# Mutating a minibinder against a Chryseobacterium ABM domain protein

Target sequence: MNIYLSAVFHIKENSMMDAIELLKKLVIETRREKGCIQYDLYEDNRNKGVFFIHENWESNEDLHNHQVSDHMMKFREAIVSLTENPTLVYAGNKLF

Starting binder sequence: MTKWYRTSNGHLIVETEDGKKYQAFAIYDPDNKLVSYVYVDGYRYTFYDDENGKLKAEIEPVK

The two are predicted to dock like this:
């Protein structure tokens, strides 16, 4: 059963270049993972420093493997100093 | 010893003995309550506030 997530990052104004580079690396690494159907990075067009990722995973097992992966742990460490507010994840059912 | 705490900005952090810090992400659980989670060193940390506003953590091994 496919899993749909949207993660929203709130980046400090003075950290935007570093954060974009880090987020791009995350996307590249994640797209290579088994079961990653969609992993796309967006910049909010109204709120400076707000970025979001839309995710689609083929299974819960594939998502779990992503969440415990070395590159995801490294990302969680690297992003600590760059974020202004907590990162919020939305998990949803596909309606259409 | 691994510790966990909330920063002044509201971030939830797990800090390992070597000083590395890992950010938890917040998600609404099936009961529509906001929780934060992170996987560190084979454990899943799930954070919530109790009825008095005190930060609590559930820590369980990853299967």

The target is an ABM domain-containing protein from the Chryseobacterium group, and the binder has 63 residues. The site includes helical target residues from His64 to Val80, a loop from Thr83 to Thr87, and the strand that follows. Binder Ala26 pairs its backbone with target Thr87 and Val89, while binder Phe25 rests between the target's helical and strand surfaces.

Every structure and binding outcome here is computed, not measured. Each variant is made from and compared with the reference, the best design so far.

## 1. A26V

What does A26V do in the binder's fourth strand?

Prediction: Computed binding is about unchanged, and the reference stays. Ala26 hydrogen-bonds to target Thr87 and Val89 through backbone atoms that valine also has, but the variant's placement is too uncertain to show whether the pairing survives.

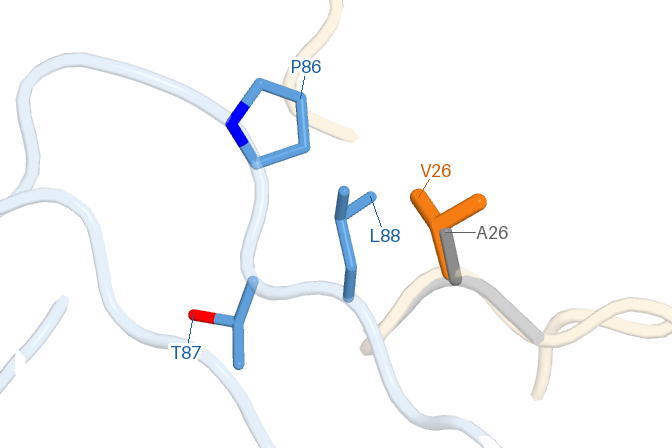
A26V near target Pro86, Thr87 and Leu88, with the old side chain gray, the new one orange and target residues blue. Dashes in these pictures mark polar contacts in a single prediction; the text goes by what most predictions agree on, which may be fewer bonds.

## 2. N9R + I13Y

How do the larger side chains of N9R + I13Y fare?

Prediction: The variant is inferior by the score. In the reference, binder loop residue Asn9 hydrogen-bonds to the backbone of target Glu84, and second-strand Ile13 lies against target Val80. The variant has no reliable placement, so contacts cannot explain the decline.

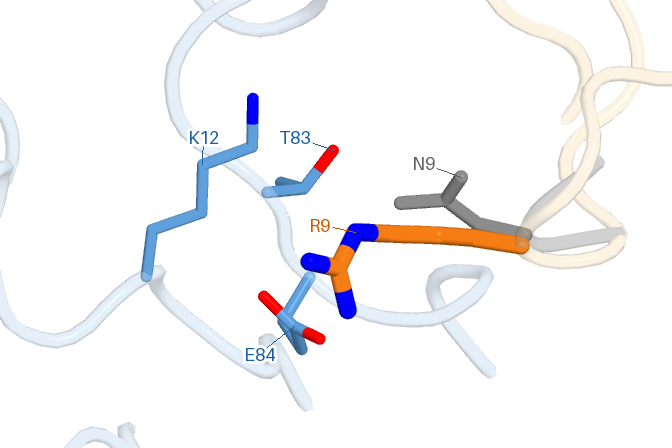
N9R, with the variant overlaid on the reference pose, near target Lys12, Thr83 and Glu84.

## 3. F25L + Y28V

What if F25L + Y28V replaces two fourth-strand rings with aliphatic side chains?

Prediction: Computed binding goes down. Binder Phe25 nestles among target residues including Phe9, Met72 and Phe75, and binder Tyr28 meets target Tyr90. Smaller side chains might cover less surface, but the new arrangement is uncertain and neither mutation is isolated.

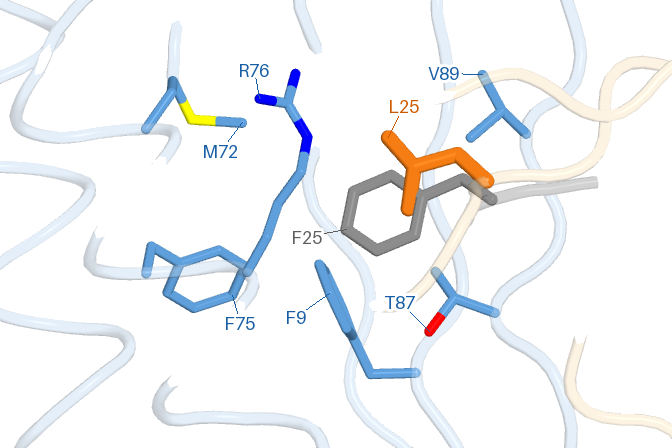
F25L among target Phe9, Met72, Phe75, Arg76, Thr87 and Val89.

## 4. K21W + Y28Q

What follows when K21W + Y28Q adds an aromatic side chain to the third strand and removes one from the fourth?

Prediction: The modelled interaction gets weaker. Binder Lys21 and Tyr28 originally touch target Val80 and Tyr90, respectively. Their replacements cannot be located with confidence, leaving the cause open.

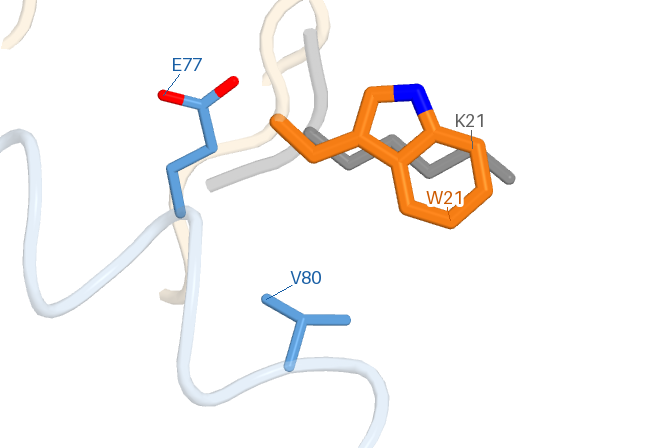
K21W beside target Glu77 and Val80.

## 5. N9Y + Y37H

Does N9Y + Y37H help or hurt?

Prediction: The pair is expected to hurt, so the starting design remains the reference. Binder Asn9 bonds to the backbone of target Glu84, while fifth-strand Tyr37 only grazes target Gln67, Arg76 and Val89. No dependable picture of the new contacts emerges.

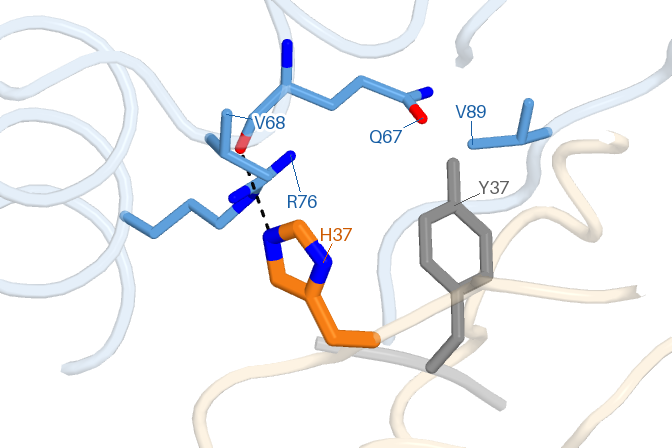
Y37H near target Gln67, Val68, Arg76 and Val89.

## 6. H11Q

What happens with H11Q, in the second strand facing the target loop?

Prediction: Computed binding goes up sharply, and this variant becomes the reference. His11 hydrogen-bonds to target Thr83 and rests against Asn85 and Pro86 of the same loop. Gln11 still touches Thr83 but bonds to the backbone of target Val80. Binder Asn9 also gains a bond to the backbone of target Thr83, and binder Tyr22 reaches target Arg76. A flexible amide plausibly suits this loop's polar groups better than a ring does.

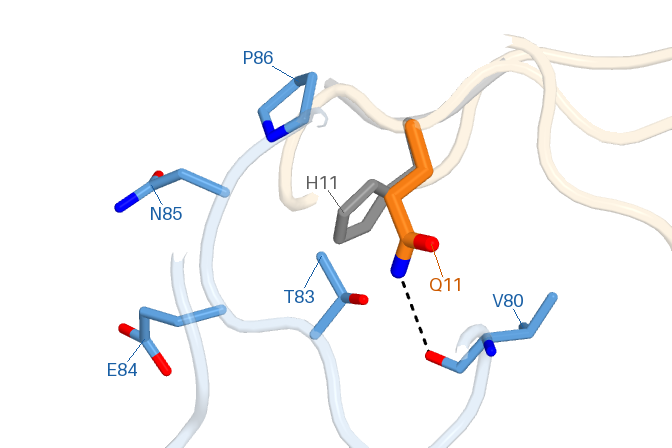
H11Q beside target Val80, Thr83, Glu84, Asn85 and Pro86.

## 7. K20Y + I27Y

How do two new strand tyrosines, K20Y + I27Y, affect the interface?

Prediction: The modelled interaction weakens. Binder positions 20 and 27 keep their respective target partners, Glu77 and Val89. Elsewhere, the hydrogen bond to target Gln67 passes from binder Tyr39 to Tyr37, and binder Val62 leaves target His64. Either mutation could be responsible.

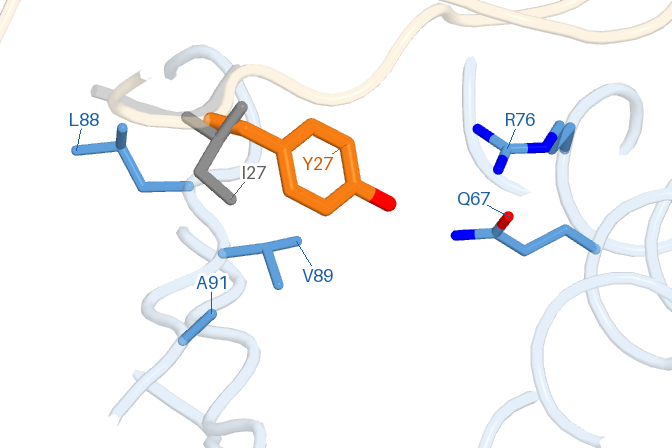
I27Y with target Gln67, Arg76, Leu88, Val89 and Ala91.

## 8. I27Q + Y39F

What comes of I27Q + Y39F, which adds an amide to the fourth strand and removes a hydroxyl from the fifth?

Prediction: Predicted affinity increases, and both mutations enter the reference. Gln27 only brushes target Val89 and Ala91, whereas Ile27 sits against Val89. Phe39 gives up tyrosine's hydrogen bond to target Gln67 but keeps the ring's contacts with target His64, Gln67 and Val68. That bond appears dispensable, although these contacts do not explain the gain.

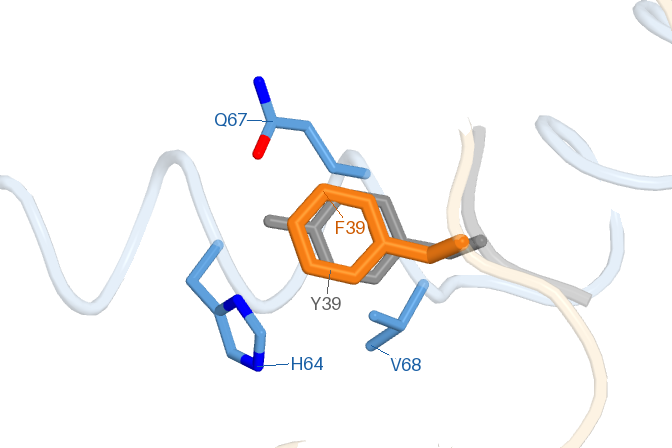
Y39F against target His64, Gln67 and Val68.

## 9. Q27V

What if Q27V makes position 27 hydrophobic again?

Prediction: This mutation is expected to hurt. Val27 restores the packing against target Val89 that Gln27 largely lacks, so added contact need not mean improvement. The position may prefer a polar side chain, or one without branching near the backbone.

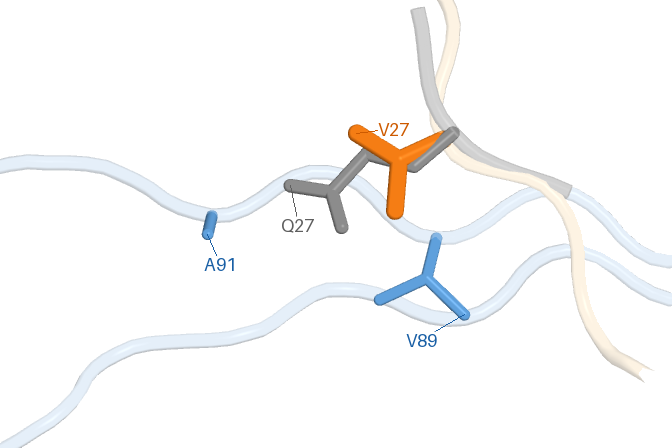
Q27V beside target Val89 and Ala91.

## 10. Q11F

How does the design respond to Q11F beside the target loop?

Prediction: Computed binding falls. Phe11 lies against target Thr83 and Pro86, but its ring cannot reproduce glutamine's hydrogen bond to the backbone of target Val80. This fits a preference for a flexible polar group here.

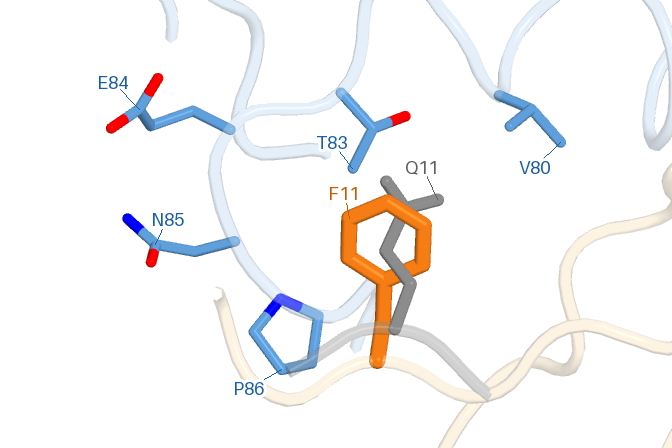
Q11F near target Val80, Thr83 and Pro86.

## 11. F25Q + Y37L

What is the effect of removing two rings through F25Q + Y37L?

Prediction: The variant is roughly level by the score and is not kept. Gln25 retains target Thr87 and Val89 but loses target Met72, Phe75 and Arg76. Leu37 has no lasting contact where Tyr37 had only slight ones. New bonds from binder Gln11 to the target loop's backbone may offset the losses.

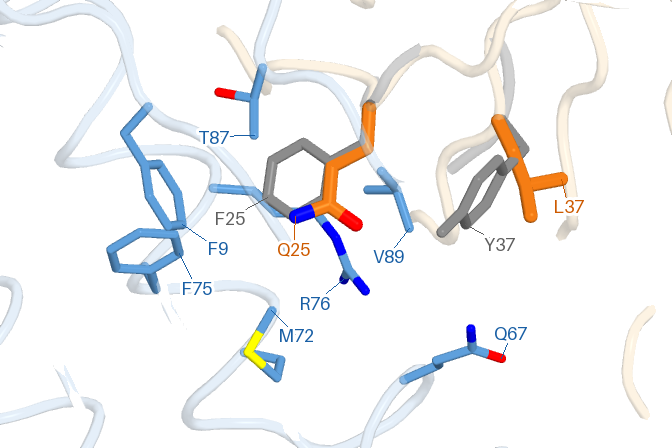
F25Q + Y37L with target Phe9, Gln67, Met72, Phe75, Arg76, Thr87 and Val89.

## 12. Q11H + F39Y

What if Q11H + F39Y restores two starting residues?

Prediction: Predicted affinity decreases steeply. His11 bonds to target Thr83 in place of the Val80 backbone. Tyr39 touches the same target residues as Phe39 without recovering its hydrogen bond. The earlier H11Q result points toward position 11, though the hydroxyl may contribute.

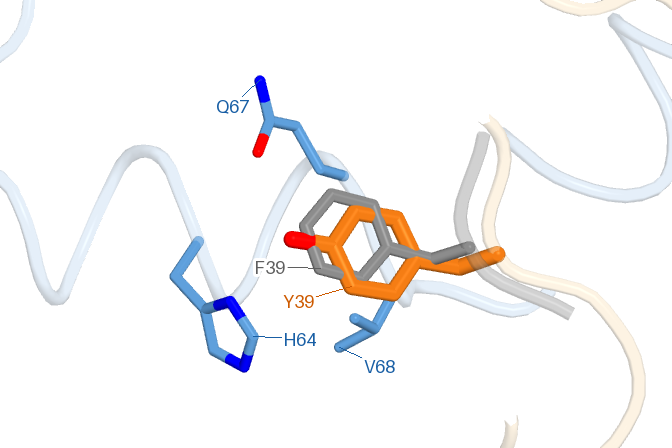
F39Y against target His64, Gln67 and Val68.

## 13. K21M + L34F

How does K21M + L34F play out at the margins of the interface?

Prediction: The modelled interaction gets much weaker. Met21 settles against target Val80, which Lys21 only skims. Fifth-strand Leu34 grazes target Leu88, while Phe34 finds no stable partner. Binder Gln11 also loses its bond to target Val80. Removing a positive charge near target Glu77 may matter, but the contacts do not clearly account for so large a drop.

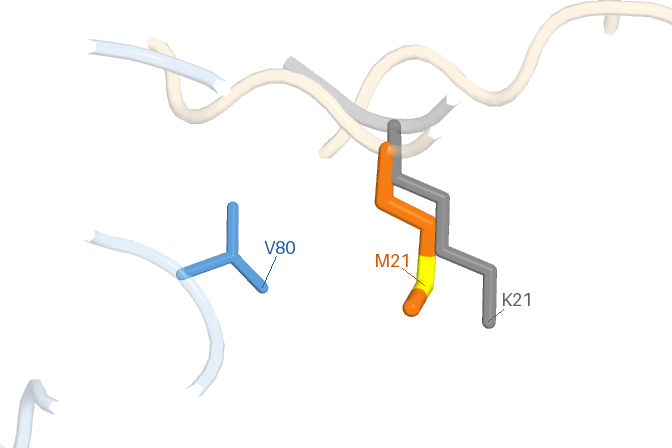
K21M beside target Val80.

## 14. Q11M + Y37A

Where does Q11M + Y37A leave the design?

Prediction: It is inferior by the score. Met11, like phenylalanine, touches target Thr83 and Pro86 without glutamine's hydrogen bond, suggesting that flexibility alone is insufficient. Ala37 keeps only a faint contact with target Arg76, and losing that ring could also contribute.

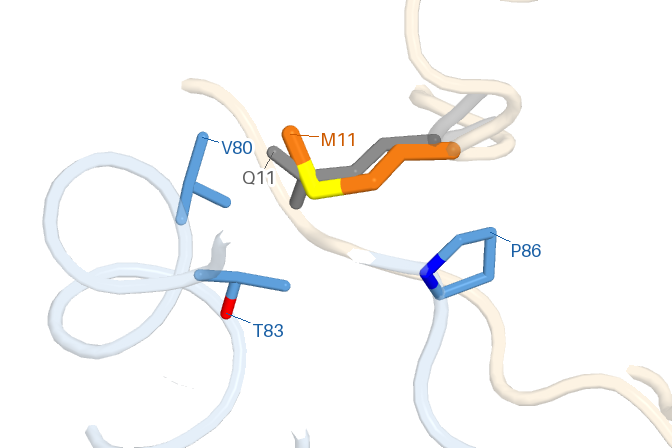
Q11M near target Val80, Thr83 and Pro86.

## 15. K20Y + V38I

What does K20Y + V38I change in the third and fifth strands?

Prediction: Predicted affinity holds about steady, and the reference stays. Tyr20 meets target Glu77 and Ile38 meets target Arg76, just as their predecessors do. A positive charge at binder position 20 therefore seems optional in this setting.

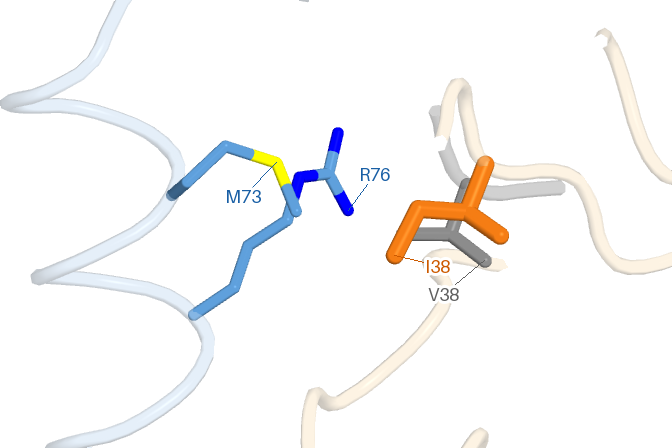
V38I near target Met73 and Arg76.

## 16. N9K + V38T

What results when N9K + V38T adds a charge to the binder loop and a hydroxyl to the fifth strand?

Prediction: The modelled interaction gets stronger, and both mutations are carried forward. Lys9 trades asparagine's bond to the target Thr83 backbone for packing against target Glu84 and Asn85. Binder Gln11 shifts toward those same residues, releasing target Val80. Thr38 has less contact with target Arg76 than valine does. Attraction between lysine and glutamate is a plausible benefit, but neither mutation is tested alone.

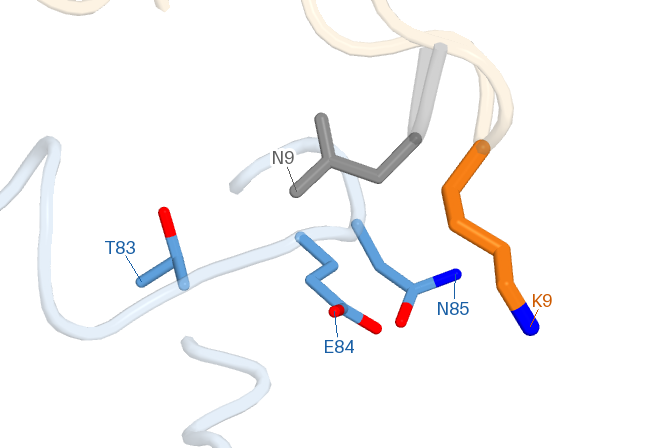
N9K beside target Thr83, Glu84 and Asn85.

## 17. K9T + K20E

How does replacing two lysines through K9T + K20E turn out?

Prediction: Computed binding goes down sharply. Thr9 touches target Glu84 and bonds to its backbone, but lacks lysine's charge and its contact with target Asn85. Glu20 puts a negative charge beside target Glu77, formerly a partner of Lys20. Repulsion and lost attraction probably combine, in unknown shares.

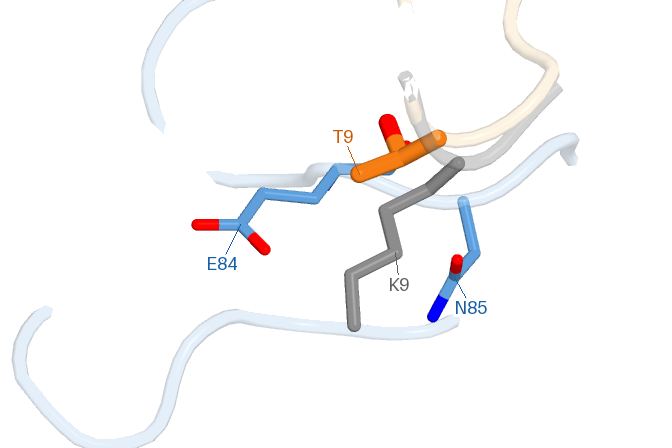
K9T beside target Glu84 and Asn85.

## The final design and what the target favors

The best design is variant 16, carrying N9K + H11Q + I27Q + V38T + Y39F. It is far superior to the start by the score, and its interface is predicted with confidence.

Final binder sequence: MTKWYRTSKGQLIVETEDGKKYQAFAQYDPDNKLVSYTFVDGYRYTFYDDENGKLKAEIEPVK

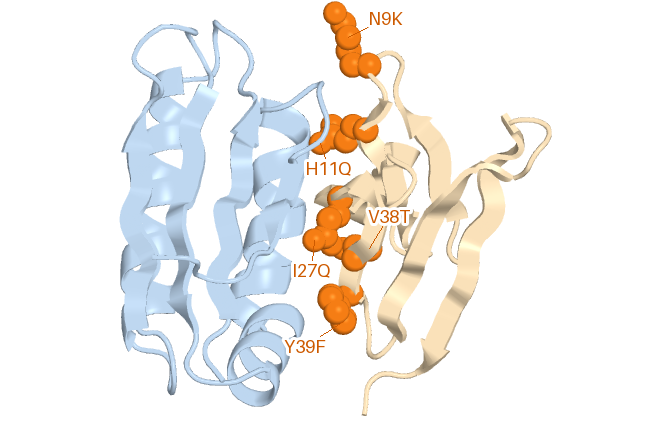
The final complex, with the target pale blue, the binder pale orange and side chains that differ from the start as orange spheres.

The predictions favor a binder that pairs with the target's backbone and covers the adjoining helical surface. Binder Ala26 bonds to target Thr87 and Val89, and binder Gln23 to target Arg76 and Thr87. Hydrophobic packing comes from binder Ile13 on target Val80, Tyr22 on target Met73, Phe25 on target Phe9, Met72 and Phe75, and Phe39 and Val62 around target Val68. The ring at position 25 may be replaceable, since one double mutant with glutamine there holds level.

The clearest preferences are for glutamine at binder position 11, facing the target loop, and glutamine over valine at position 27. Lys9 with Thr38 is favored as a pair, as is Phe39 with Gln27.

The predictions argue against rings or nonpolar side chains at position 11 and, from paired mutations, against making the binder more negative near target Glu77 and Glu84. They favor matching the local polarity and charge over simply adding hydrophobic contact.